# Designing an antibody Fv against a Microcystis Nif11 domain

The target was a Nif11 domain-containing protein from the cyanobacterium Microcystis, possibly just one domain of it. The site combined helices and loops, with charged side chains set among small and hydrophobic ones.

Target sequence: MSIEAVRRFNEIAESDLDIQSRLEATTGVRSLIALTVGVASEIGFSFTADDLEQYYAQESRKVPDVSLRNVMFLTRSSNAIESEPKVCDRLPYLAREICLRLGY

Starting Fv: VH: EVQLVQSGAEVKKPGESLKISCKGSGYNFTRSWIGWVRQMPGKGLEWMGIIYLYNSGTRYSPSFQGQVTISADKSISTAYLQWSSLKASDTAMYYCARGFGRITKGRGRSYWGQGTLVTVSS VL: QSVLTQPPSVSGAPGQRVTISCTGSSSNIGGGYGVHWYQQLPGTAPKLLIYGDDNRPSGVPDRFSGSKSGTSASLAITGLQSEDEADYYCQSYDLSLRAYVFGGGTKLTVL

The prefixes H: and L: mark the binder's heavy and light chains, and unprefixed residues belong to the target. Numbering is sequential along each chain. All structures and binding outcomes here were predicted by computation, not measured. Each mutant was built on, and compared with, the incumbent, the best design so far.

## L:Tyr33→Phe and L:Tyr93→Met

For this binder, L:Tyr33→Phe with L:Tyr93→Met was predicted to hinder binding severely. Both tyrosines had rested against Ala25. The mutant could not be placed reliably on the target, leaving no new contacts to explain the loss.

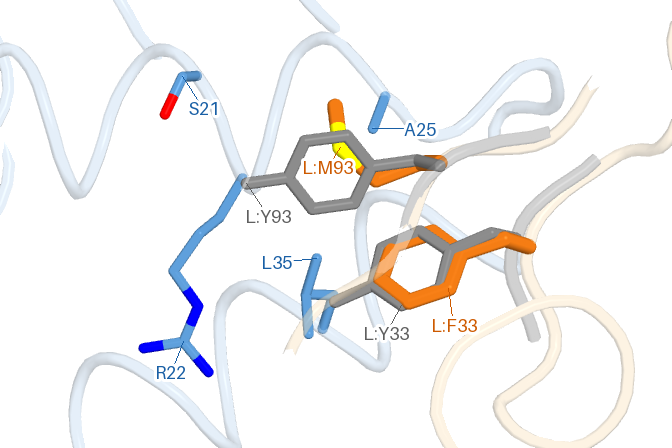
L:Tyr33→Phe and L:Tyr93→Met overlaid on the earlier pose near Ser21, Arg22, Ala25 and Leu35, with old side chains gray, new ones orange and target residues blue. The close-ups each come from a single predicted structure, whose polar contacts are dashed; some don't hold up in repeat predictions, and the text doesn't count them.

## H:Trp33→Lys and L:Leu95→Asp

The model said H:Trp33→Lys with L:Leu95→Asp strengthened the interface. The tryptophan had lain against Glu24 and the leucine against Arg22, and each replacement formed a salt bridge with the same partner. Matching those charges probably outweighed the loss of H:Arg98's bridge to Glu84. This mutant became the incumbent.

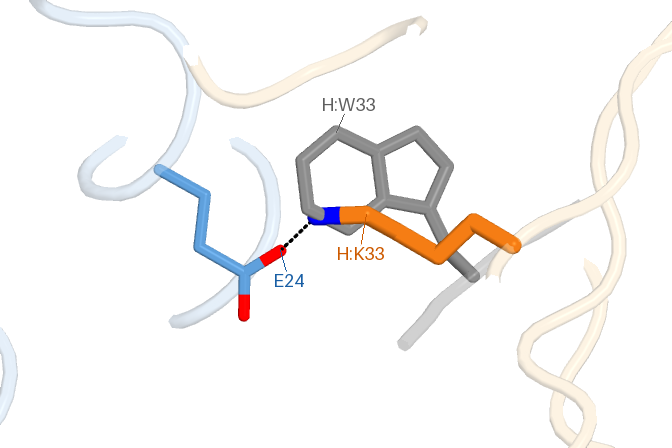
H:Trp33→Lys beside Glu24.

## L:Asp53→Thr and L:Arg98→Trp

The L:Asp53→Thr, L:Arg98→Trp mutant was expected to bind far worse. L:Asp53 had only grazed Thr27, while L:Arg98 had leaned on Arg22 despite their shared charge. Removing that apparent repulsion did not rescue the mutant, which had no trustworthy pose to interpret.

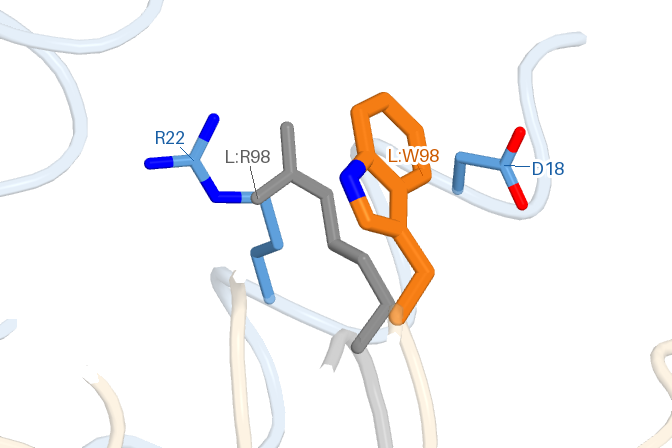
L:Arg98→Trp near Asp18 and Arg22.

## H:Ser110→Ile, L:Gly32→Asp and L:Asp95→Leu

With H:Ser110→Ile, L:Gly32→Asp and L:Asp95→Leu, the modelled interaction was greatly weakened. L:Leu95 still touched Arg22 but could not pair with its charge, a plausible cost. L:Asp32 settled against Ser31, neither residue at H:110 engaged the target steadily, and the pose shifted.

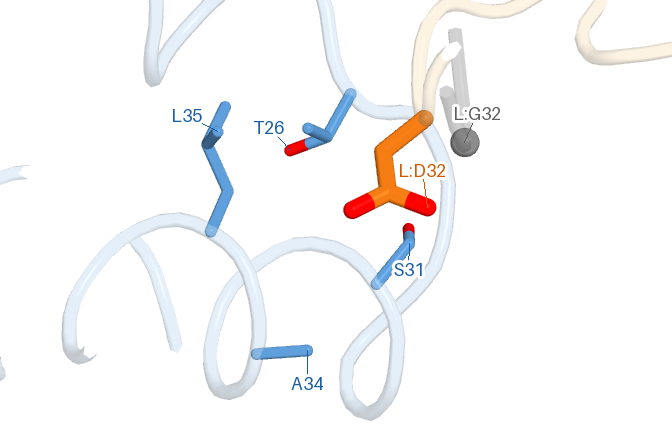
L:Gly32→Asp near Thr26, Ser31, Ala34 and Leu35.

## H:Arg31→Gln, H:Arg59→Met and H:Lys105→Pro

Together, H:Arg31→Gln, H:Arg59→Met and H:Lys105→Pro were predicted to help binding. The glutamine gave up a salt bridge to Asp89 but removed a positive charge beside Arg96. The methionine traded a bridge to Asp18 for contact with Ser21 and stayed against Leu17, a natural hydrophobic partner. The proline let go of Arg76 and Gly103. Their contributions could not be separated, and all three were carried forward.

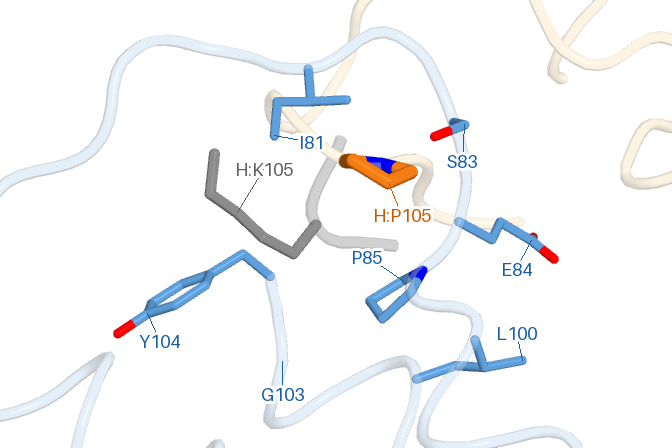
H:Lys105→Pro near Ile81, Glu84, Leu100 and Gly103.

## H:Tyr54→Arg, H:Tyr111→Arg and L:Tyr33→Arg

The model said H:Tyr54→Arg, H:Tyr111→Arg and L:Tyr33→Arg left the interface about as strong. In a shifted pose, H:Arg54 exchanged a hydrogen bond to Glu24 for a salt bridge to Glu14. L:Arg33 kept Ala25 but lost Leu35, and H:Arg111 found no lasting partner. Gains and losses apparently cancelled, and the incumbent stayed.

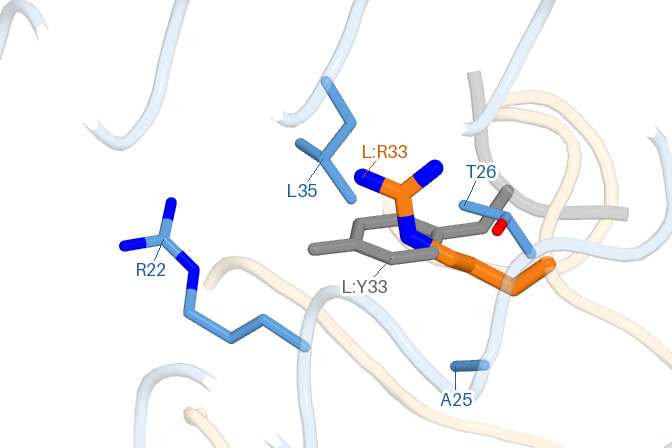
L:Tyr33→Arg near Arg22, Ala25, Thr26 and Leu35.

## H:Lys33→Asn, H:Pro105→Lys and L:Asp95→Leu

The mutant carrying H:Lys33→Asn, H:Pro105→Lys and L:Asp95→Leu was expected to bind far worse. The binder moved, and neither new heavy-chain residue held the target. Because H:Lys33 had only brushed Glu24 in the incumbent, the clearest loss was again the salt bridge to Arg22.

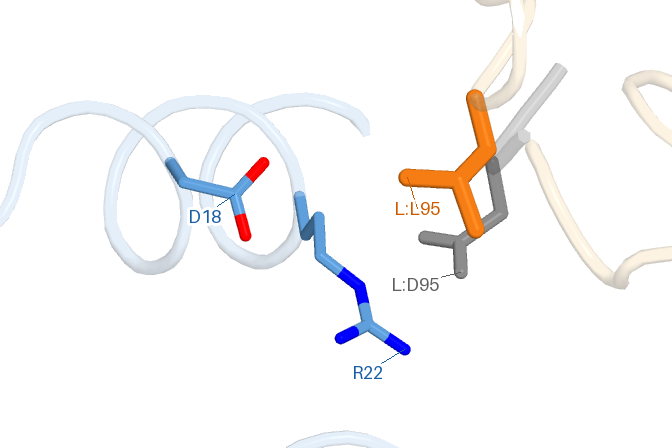
L:Asp95→Leu near Asp18 and Arg22.

## H:Pro105→Met, H:Arg107→Thr and L:Tyr100→Leu

With H:Pro105→Met, H:Arg107→Thr and L:Tyr100→Leu, the computed interaction was much weaker. The methionine reached Leu100 in a changed pose, but the smaller H:Thr107 and L:Leu100 lost Tyr104 and Ala25, respectively. Side-chain reach may have mattered at those positions.

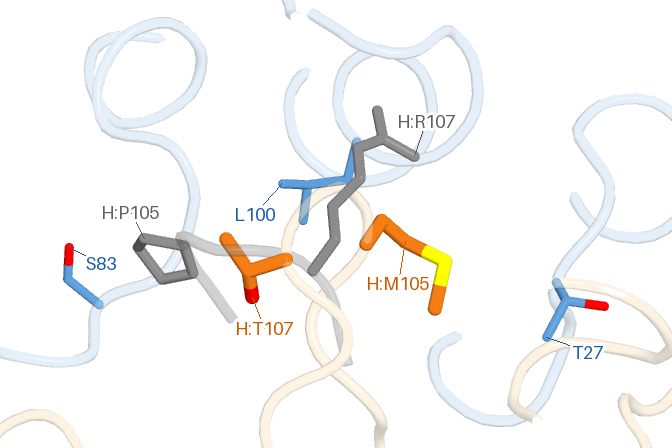
H:Arg107→Thr and H:Pro105→Met near Thr27, Ser83 and Leu100, with the old binder overlaid on the new pose.

## H:Tyr27→Arg, H:Arg98→Lys and L:Tyr93→Pro

For this binder, H:Tyr27→Arg, H:Arg98→Lys and L:Tyr93→Pro were predicted to hinder binding sharply. H:Tyr27 had skimmed Glu82, and H:Arg98 had formed a salt bridge with it. L:Tyr93 had hydrogen-bonded to Ser21 and covered Arg22 and Ala25. Proline lacks that hydroxyl and aromatic surface and can distort a loop, but without a dependable pose this explanation remained a guess.

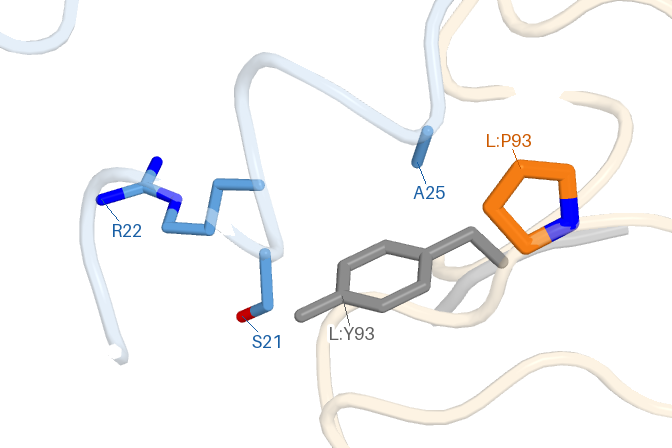
L:Tyr93→Pro near Ser21, Arg22 and Ala25.

## H:Arg102→Gly, H:Pro105→Asp and L:Asp95→Leu

The model said H:Arg102→Gly, H:Pro105→Asp and L:Asp95→Leu weakened the interface greatly. The glycine erased a salt bridge to Glu97, the leucine erased the one to Arg22, and the aspartate landed near the like-charged Glu84 as the pose changed. Each plausibly worsened the charge match.

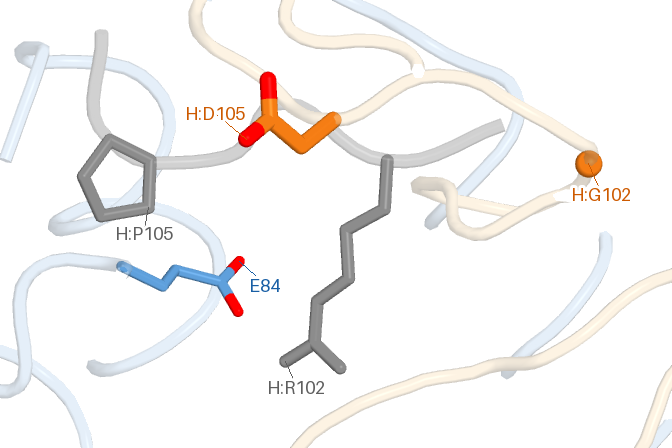
H:Arg102→Gly and H:Pro105→Asp with Glu84, the old binder overlaid on the new pose.

## H:Ile103→Ser and L:Tyr93→Thr

The H:Ile103→Ser, L:Tyr93→Thr mutant was expected to bind worse. H:Ser103 gained hydrogen bonds to the backbone of Glu24 and Ala25, but L:Thr93 retained only Ala25, losing Ser21 and Arg22. The pose moved and H:Met59 left Leu17, so the new bonds seemingly did not repay the lost packing.

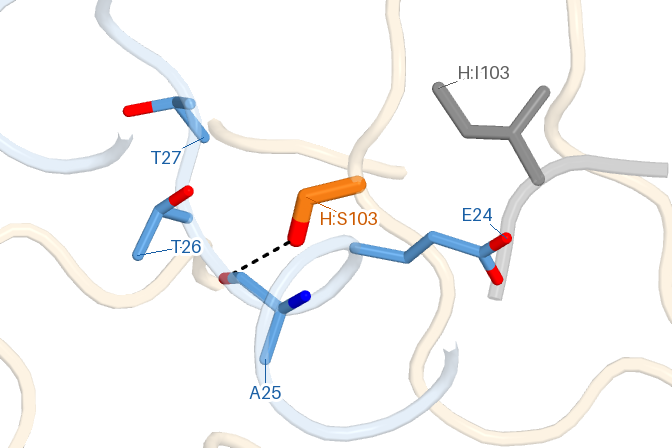
H:Ile103→Ser near Glu24, Ala25 and Thr27, with the old binder overlaid on the new pose.

## L:Tyr93→Arg and L:Tyr100→Phe

With L:Tyr93→Arg and L:Tyr100→Phe, the modelled interaction was weakened. In an altered pose, L:Arg93 kept the tyrosine's partners and added a salt bridge to Asp18, but brought positive charge close to Arg22. L:Phe100 scarcely reached Ala25. Either the repulsion or the looser fit could have been responsible.

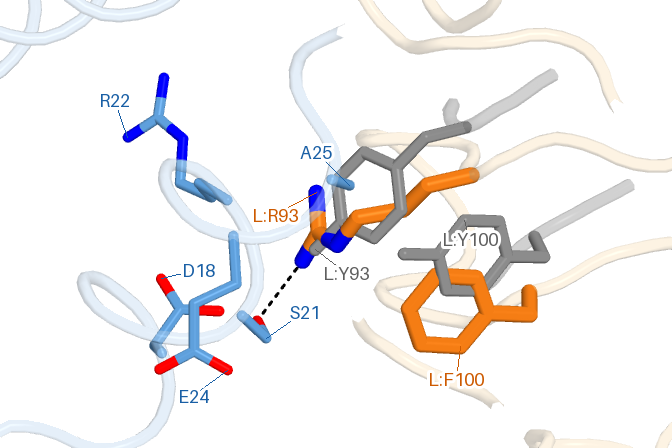
L:Tyr93→Arg and L:Tyr100→Phe near Asp18, Ser21, Arg22 and Ala25.

## H:Ile103→Tyr, H:Pro105→Lys and L:Gly32→Tyr

Combining H:Ile103→Tyr, H:Pro105→Lys and L:Gly32→Tyr was predicted to help binding. Where glycine had hardly met Ser31, L:Tyr32 lay against the hydrophobic Ala34 and Leu35. H:Tyr103 replaced packing against Thr27 with a backbone hydrogen bond, while H:Lys105 made only glancing contact. Nearby, H:Arg102 gained a salt bridge to Glu24. The added packing and polar contacts may both have contributed, and this mutant became the incumbent.

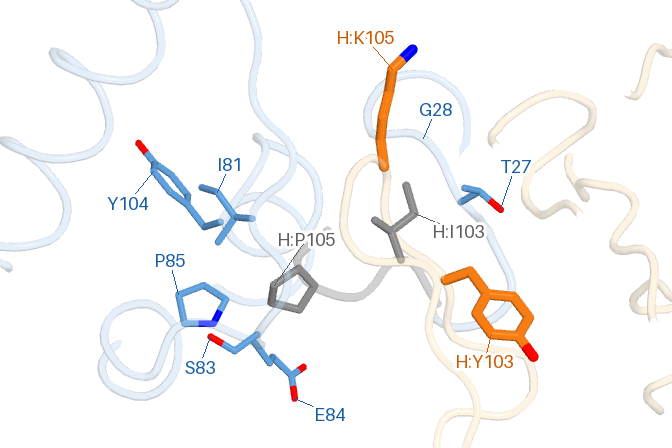
H:Ile103→Tyr and H:Pro105→Lys near Thr27, Gly28, Glu84 and Tyr104.

## L:Gly52→Lys, L:Ser58→Gly and L:Arg98→Trp

The model said L:Gly52→Lys, L:Ser58→Gly and L:Arg98→Trp weakened the interface drastically. The glycine and serine had offered little or no contact, whereas L:Arg98 had formed a salt bridge with Asp18 and rested on Arg22. That made the tryptophan a suspect, though no credible pose emerged to check.

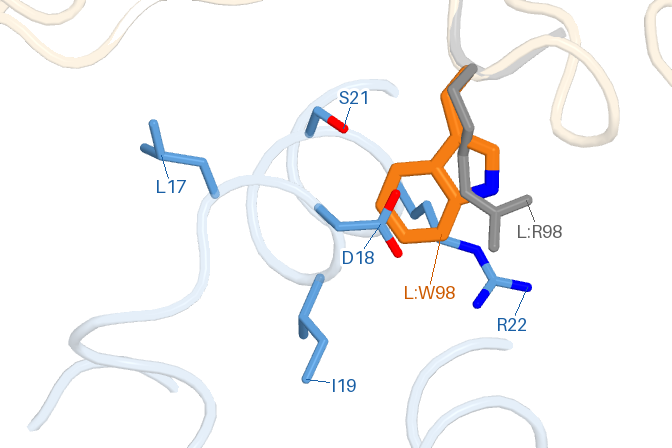
L:Arg98→Trp overlaid on the earlier pose near Leu17, Asp18, Ser21 and Arg22.

## H:Asn28→His and L:Gly52→Asn

The H:Asn28→His, L:Gly52→Asn mutant was expected to bind worse. The histidine gained only faint contact with Glu82 and Lys86. L:Asn52 pressed against Thr27, and H:Tyr103 lost its hydrogen bond there, suggesting that the added side chain crowded this spot.

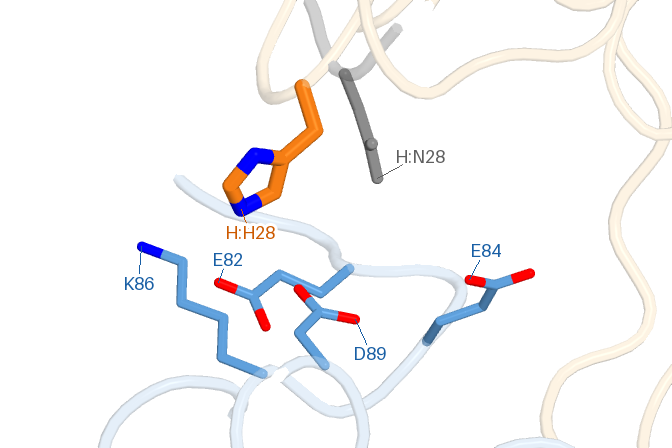
H:Asn28→His near Glu82, Glu84, Lys86 and Asp89.

## H:Lys33→Tyr, H:Tyr52→Ser and L:His36→Ala

With H:Lys33→Tyr, H:Tyr52→Ser and L:His36→Ala, the computed interaction was weakened. H:Tyr33 reached Leu17 and Gln20 but forfeited the salt bridge to Glu24. H:Ser52 largely withdrew from Leu17, and L:Ala36 lost a marginal touch on Thr27. The pose also shifted and H:Arg102 parted from Glu97, so lost charge pairing probably played a part.

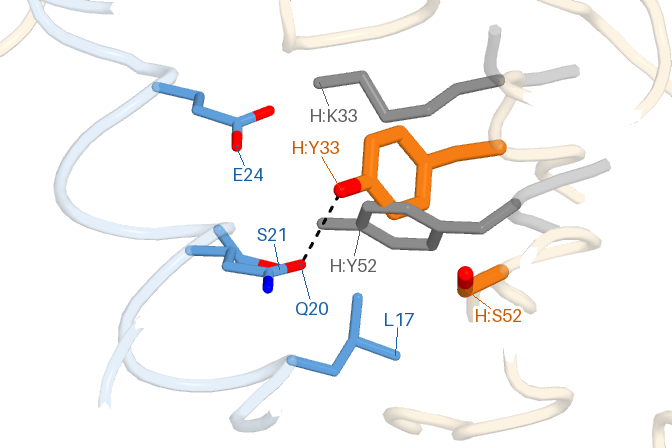
H:Lys33→Tyr and H:Tyr52→Ser near Leu17, Gln20, Ser21 and Glu24.

## H:Tyr27→Phe and L:Arg98→Lys

For this binder, H:Tyr27→Phe with L:Arg98→Lys was predicted to hinder binding. Position H:27 had no stable contact either way. L:Lys98 preserved the salt bridge to Asp18 but not the packing against Asp18 and Arg22, and L:Tyr33 lost its hydrogen bond to the Arg22 backbone. Arginine's flat guanidinium group may have supplied shape as well as charge.

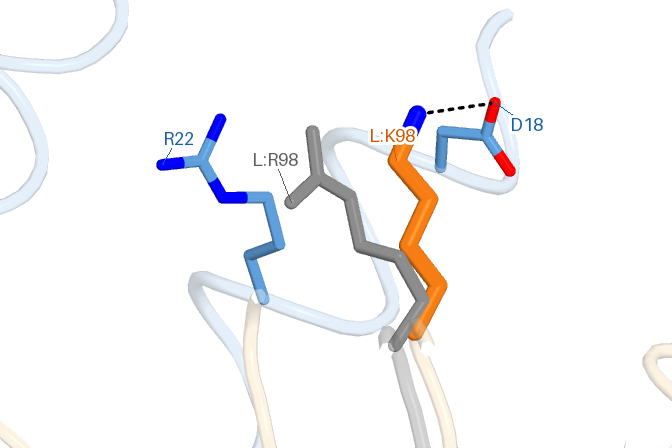
L:Arg98→Lys near Asp18 and Arg22.

## The final design

The best design was the incumbent established by H:Ile103→Tyr, H:Pro105→Lys and L:Gly32→Tyr, and it was predicted to bind far better than the start. It also carried H:Arg31→Gln, H:Trp33→Lys, H:Arg59→Met and L:Leu95→Asp. Position H:105 had returned to its original lysine.

Final Fv: VH: EVQLVQSGAEVKKPGESLKISCKGSGYNFTQSKIGWVRQMPGKGLEWMGIIYLYNSGTMYSPSFQGQVTISADKSISTAYLQWSSLKASDTAMYYCARGFGRYTKGRGRSYWGQGTLVTVSS VL: QSVLTQPPSVSGAPGQRVTISCTGSSSNIGGYYGVHWYQQLPGTAPKLLIYGDDNRPSGVPDRFSGSKSGTSASLAITGLQSEDEADYYCQSYDDSLRAYVFGGGTKLTVL

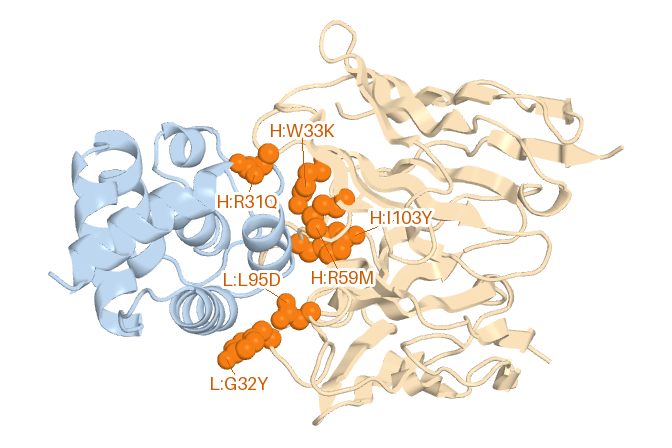
The final complex, with the target pale blue, the binder pale orange and side chains that differ from the start as orange spheres.

## What this target wants from a binder

The predictions favored complementary charges along the helix from Leu17 to Ala25: L:Asp95 for Arg22, L:Arg98 for Asp18, and H:Lys33 and H:Arg102 for Glu24, with H:Arg102 also reaching Glu97. Around these they favored aromatic or hydrophobic packing, with L:Tyr33, L:Tyr93 and L:Tyr100 on Ala25, L:Tyr32 on Ala34 and Leu35, and H:Tyr52 and H:Met59 on Leu17. H:Tyr103 added a backbone hydrogen bond to Thr27, and the long H:Arg107 bonded to the backbone of Leu100, Gly103 and Tyr104.

The predictions argued against leucine at L:95, tryptophan or lysine at L:98, replacing L:Tyr93 or H:Lys33, shortening H:Arg102 or H:Arg107, and enlarging L:Gly52. Position H:105 showed no clear preference between lysine and proline. Because mutations always came in groups, each of these single-position preferences remained an inference.